Designing a minibinder against a Vibrionaceae acetyltransferase

The target is an acetyltransferase (GNAT) family protein from Vibrionaceae, possibly a single domain of it: MSIELRPLSPEESGMTFPVFKTYMKPVIEAAFGWDEAFQYHGFTANLQPEWFSWVVSCGHQAGLVCYRQKAESLHIHLLVTFSSQQRQGVASRVITLLKGQACRQNLSLTLSCIKNNHPALHLYRKLGFEVQEEDEHFYNLICYDPCPIHIQ

The starting design is a 64-residue minibinder: MKVSKEDLEIARKLAEEVANKQGSDKALIFVDFPNGAKGAFIYDKKTGKLIMKEAEEVIIALAQ

In silico complex, binder last:
Amino acid sequence: MSIELRPLSPEESGMTFPVFKTYMKPVIEAAFGWDEAFQYHGFTANLQPEWFSWVVSCGHQAGLVCYRQKAESLHIHLLVTFSSQQRQGVASRVITLLKGQACRQNLSLTLSCIKNNHPALHLYRKLGFEVQEEDEHFYNLICYDPCPIHIQ
Amino acid sequence: MKVSKEDLEIARKLAEEVANKQGSDKALIFVDFPNGAKGAFIYDKKTGKLIMKEAEEVIIALAQ
């Protein structure tokens, strides 16, 4: 199974919020409620279009990822696996791909996770993420050494 | 991030209105400040507590 990240074209930038809403609204609404105007404003004002890529699995769009390089980390803002592609290791493969990129650039890999998103938290812990910081609602997770472990 | 006391009180009242409108115990709002800062506020109606965060820390973007 092949996974690649394909940057969105400028014409596709309007597609990202509907995807975000579809997959994240249940989680956000359960924690904080959902106000469409504020969510749309927060999303569009803070996530640059050029940070988004389609996750392509075996020639099919399988998800959406938003990530960028920060000073000391590669940071994932969004990782969504489409419903028809869930539980097939797509998210794990994307994270493994990004670990490779972070490793090559001598960066950690970071993301934030709302505490009520238990399936995502379970996945991240399995993939070697640790809690760097937390508050009442969020874990800030980090993979300090994203490079593959070499075992003799 | 620097936010005046007046702006914080405006954010608190706005978040309370949002919580009431959506019928929830909490609200998450996003605010652009005159100094160019972009903030996120989490309001808890039960305690009256307002938490301020950088907006990009709260744009919740998670795998399933």

All structures and effects described here come from computation, and none from experiment.

The first variant, I60F, scores above the starting design. In the binder's C-terminal loop, Ile60 rests against the target's Met24, Ile114 and Phe138. Phe60 packs against the target's Ser112 and forms a backbone hydrogen bond with His77, while the binder's Gln64 loses its hydrogen bond to the target's Gln86. The larger ring may fill this mostly hydrophobic site better and settle the loop against the target's strands. The swap is kept.

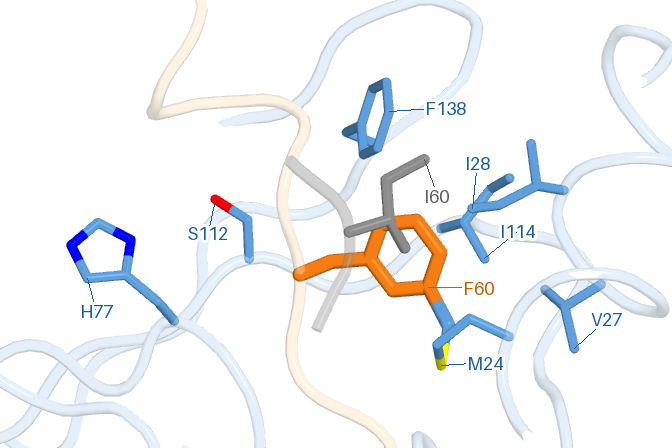
I60F near the target's Met24, His77, Ser112, Ile114 and Phe138, with the old side chain in gray, the new one in orange and target residues in blue. Here and below, any dashes link polar atoms that lie close in one sampled model; some don't hold up in repeat predictions, and the text doesn't count them.

S24K scores far below the best design so far. Ser24, in a binder loop, only grazes the target's Phe32 and Gly33. Lysine packs against Gly33 and hydrogen-bonds to the backbone of the target's Glu29. These added contacts do not explain the drop, though the loop may need a small residue to keep its shape.

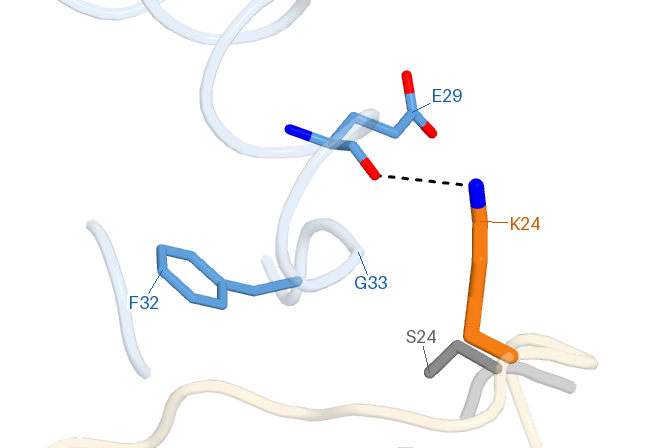
S24K beside the target's Glu29, Phe32 and Gly33.

V18M, in the binder's first helix, is predicted to impair binding severely. Both valine and methionine lie against the target's Asp35 and Phe38. Elsewhere, the binder's Lys21 gains a salt bridge to Asp35, but its Lys26 and Phe30 lose their packing on the target's Phe32 and Gln39, respectively. The longer side chain probably nudges the neighboring binder strand out of place.

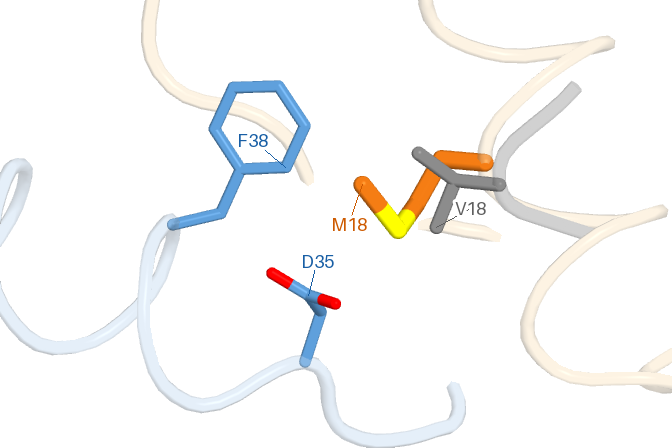
V18M with the target's Asp35 and Phe38.

With K38M, the design scores below the best so far. Lys38, on the binder's second strand, lies against the target's Ala45 and Asn46, whereas methionine touches His41 and Ala45. Methionine keeps much of lysine's reach but lacks its charged tip, which may suit this partly polar spot.

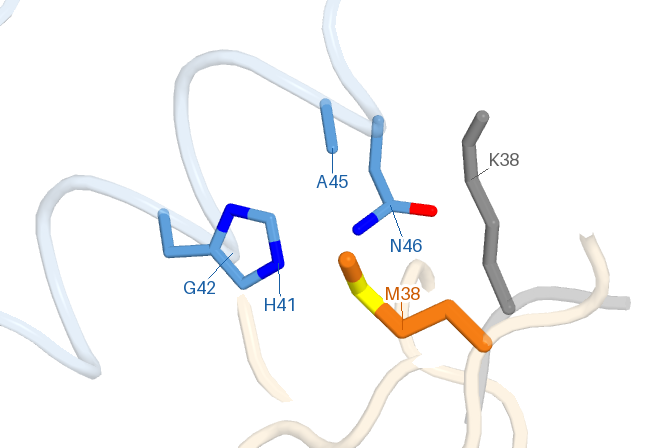
K38M among the target's His41, Gly42, Ala45 and Asn46.

K26A brings a large drop in predicted binding. From the binder's first strand, Lys26 spans the target's Phe32 and His137, while alanine reaches only Phe32. Farther away, the binder's Glu56 loses its salt bridge to the target's Lys70, and new backbone contacts in that loop apparently fail to compensate. Lysine's long hydrocarbon stem seems useful here as a packing surface between aromatic rings.

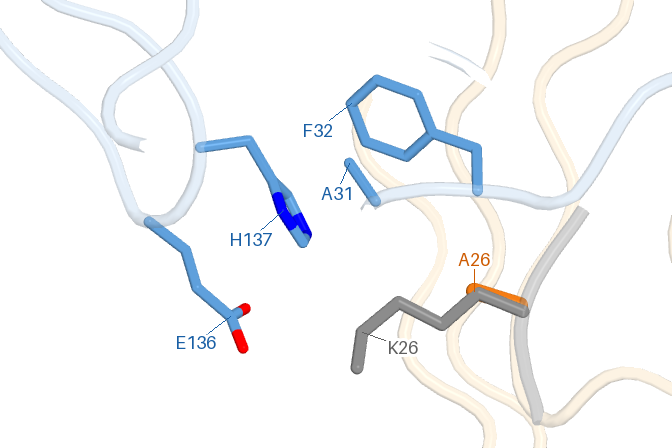
K26A near the target's Ala31, Phe32, Glu136 and His137.

The I42L variant falls far below the best design so far. On the binder's second strand, either side chain packs against the target's Phe32 and His137. With leucine, however, the binder's Lys26 loses touch with His137, and its Glu56 with the target's His77. Isoleucine branches close to the backbone and favors strands, so it may brace its neighbors in a way leucine cannot.

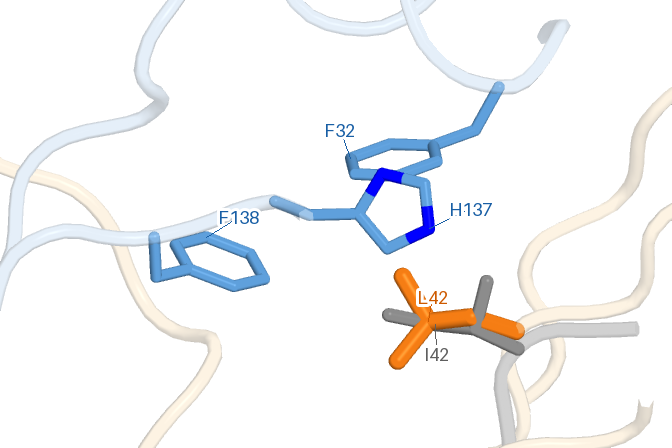
I42L with the target's Phe32, His137 and Phe138.

K38H is predicted to impair binding greatly. Where the binder's lysine packs against the target's Ala45 and Asn46, histidine hardly reaches them, and the binder's Ala63 loses a backbone hydrogen bond to the target's Leu79. Taken with K38M, this suggests that the position wants both length and a positive tip.

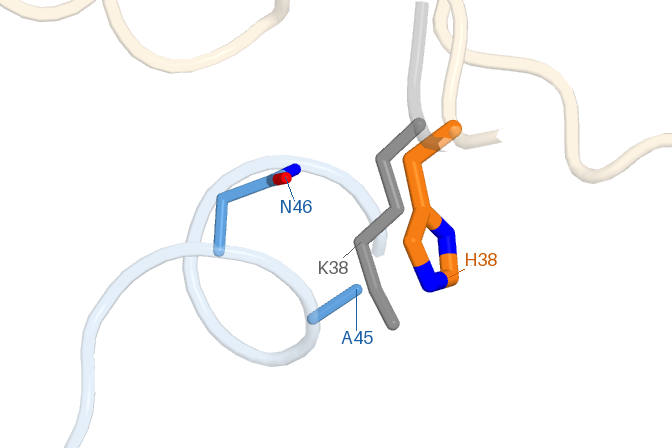
K38H beside the target's Ala45 and Asn46.

Q22N scores below the best design so far. Gln22, in the binder's first helix, hydrogen-bonds to the backbone of the target's Phe32, Trp34 and Asp35 and packs against Gly33 and Trp34. Asparagine retains only the bond to Trp34. It carries the same amide on a shorter stem, which likely leaves the rest of this target loop out of reach.

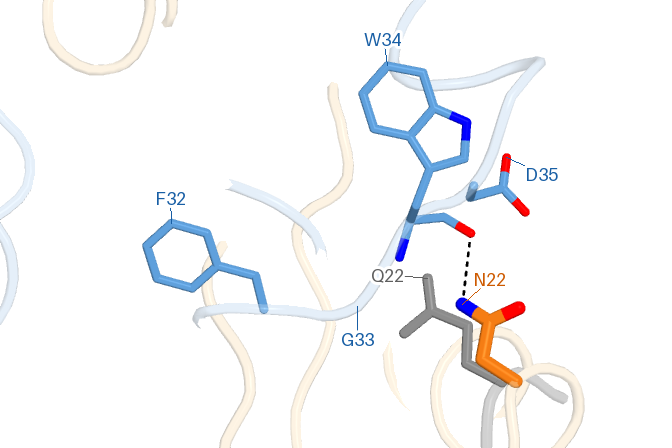
Q22N along the target's Phe32, Gly33, Trp34 and Asp35.

For L62E, the prediction is a steep loss of binding. Leu62, in the binder's C-terminal loop, packs against the target's Ala120 and makes a backbone hydrogen bond with Leu79. Glutamate keeps that bond but lies against the target's Tyr23 and Met24, and the salt bridge from the binder's Glu56 to the target's Lys70 disappears. Placing a charge among largely nonpolar side chains is probably costly.

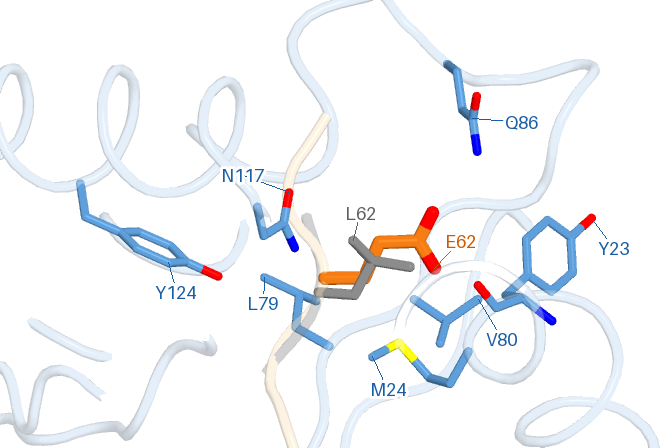
L62E amid the target's Tyr23, Met24, Leu79, Val80 and Tyr124.

K53W scores far below the best design so far. Lys53, on the binder's third strand, forms a salt bridge with the target's Asp135 and leans on Phe138. With tryptophan, the complex cannot be modelled reliably, so its contacts are unknown. The lost charge, the added bulk or both could be responsible.

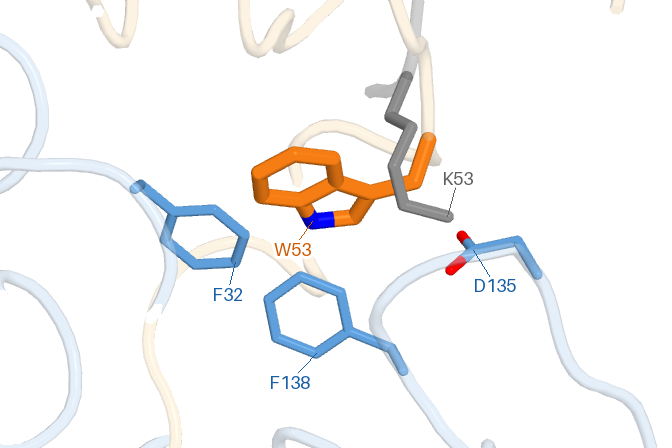
K53W near the target's Phe32, Asp135 and Phe138.

K53D is also predicted to impair binding severely, and again no trustworthy binding arrangement emerges. Aspartate would put a negative charge where the binder's lysine pairs with the target's Asp135. A large aromatic and a small acid both fare badly here, which points to the missing salt bridge as a shared cause.

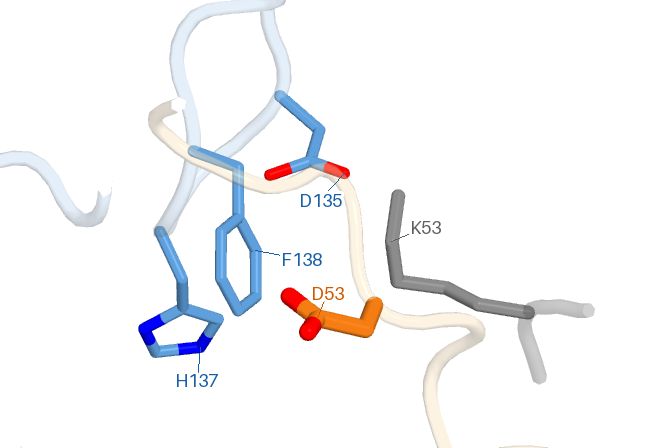
K53D laid onto the earlier design's pose, with the target's Asp135, His137 and Phe138.

V58A is predicted to improve binding. Val58, in the binder's C-terminal loop, packs against the target's Phe138, which alanine only brushes. Farther along, the binder's Leu62 now meets the target's Val27, and its Ala63 and Gln64 gain hydrogen bonds to the target's Tyr124 and Gln86, respectively. Ala63 gives up its backbone bond to Leu79, so that bond seems dispensable. A smaller side chain may let the loop seat itself better. Ala58 joins Phe60 in the best design so far.

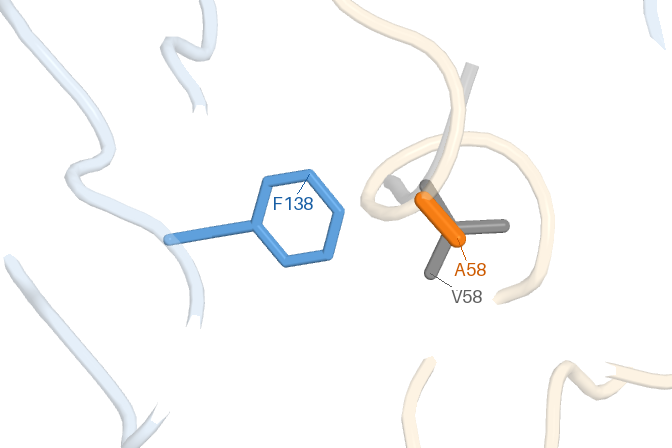
V58A next to the target's Phe138.

The F30R variant scores far below that design. Phe30, on the binder's first strand, lies against Gln39 and Gly42 in a target helix, while the arginine version yields no dependable model of the complex. Glycine leaves a flat patch on a helix, and an aromatic ring plausibly covers it better than a flexible, charged chain.

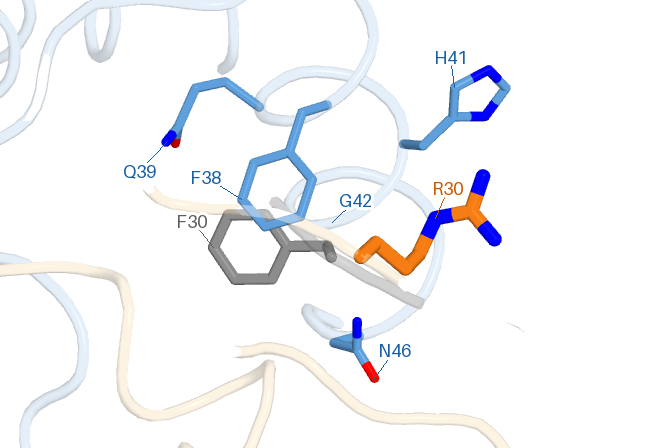
F30R near the target's Phe38, Gln39, His41, Gly42 and Asn46.

E56R lowers predicted binding sharply. The binder's loop residue Glu56 forms salt bridges with the target's Arg68 and Lys70 and packs against His77. Arginine loses these contacts, rests on the target's Asn46 and brings its positive charge close to Arg68. Trading attraction for repulsion likely outweighs the packing gained elsewhere.

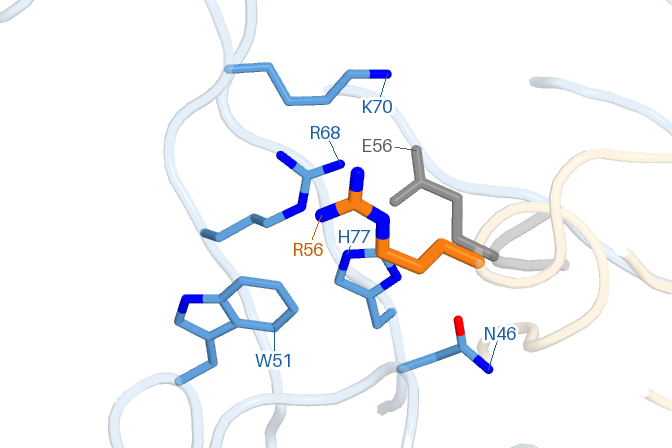
E56R with the target's Asn46, Arg68, Lys70 and His77.

I59F scores above the best design so far. Ile59, in the binder's C-terminal loop, touches only the target's Leu47, whereas phenylalanine also reaches Phe20, Gly42 and Phe43. The binder's Phe60 recovers its backbone bond with the target's His77, although hydrogen bonds to the target's Tyr124 and Gln86 are lost. The ring appears to fill an aromatic pocket that isoleucine leaves partly empty, and the swap is carried forward.

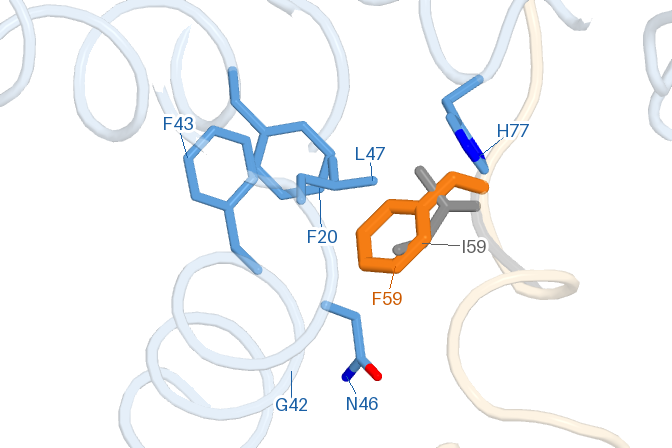
I59F among the target's Phe20, Gly42, Phe43 and Leu47.

I29V scores about level with the best design so far. On the binder's first strand, both residues pack against the target's Phe38, though with valine the binder's Gln22 loses some of its hold on the target's Trp34 and Asp35. Either branched, nonpolar side chain seems adequate, and Ile29 stays.

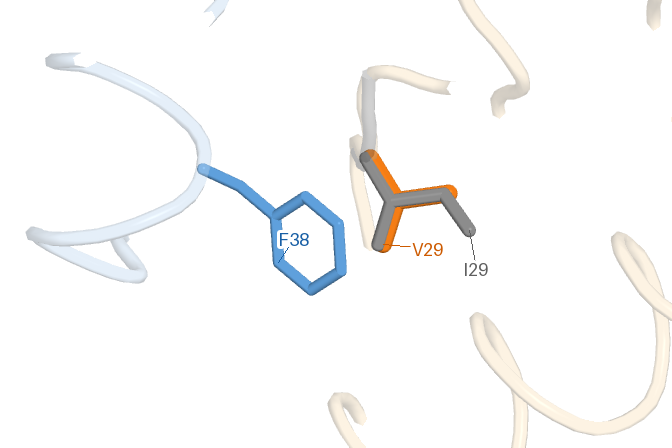
I29V against the target's Phe38.

The best design overall carries V58A/I59F/I60F and scores far above the start, with a confidently predicted interface: MKVSKEDLEIARKLAEEVANKQGSDKALIFVDFPNGAKGAFIYDKKTGKLIMKEAEEAFFALAQ

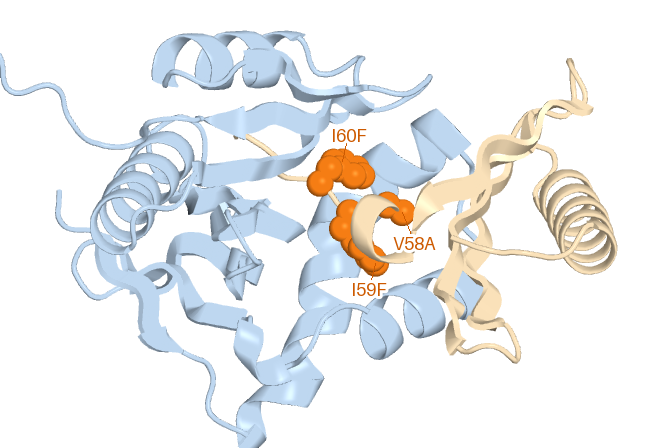
The whole final complex, with the target in pale blue, the binder in pale orange and the side chains that differ from the start as orange spheres.

Against this target, the predictions favor a binder loop that is small at position 58, aromatic at 59 and 60, and nonpolar at 62. Phe59 sits by the target's Phe20, Phe43 and Leu47. In the final model, Phe60 packs among the target's Met24, Val27, Ile28, Ile114 and Phe138, and Leu62 against Met24 and Val27. Around this core, the binder does best with matched charges: Glu56 facing the target's Arg68 and Lys70, and Lys53 facing Asp135.

Elsewhere on the binder, the predictions favor an aromatic ring at 30, the reach of glutamine at 22 and of lysine at 26 and 38, and isoleucine at 42, while 29 tolerates valine. They count against longer side chains at 18 and 24, charge at the packing positions 30 and 62, and removing or reversing the paired charges.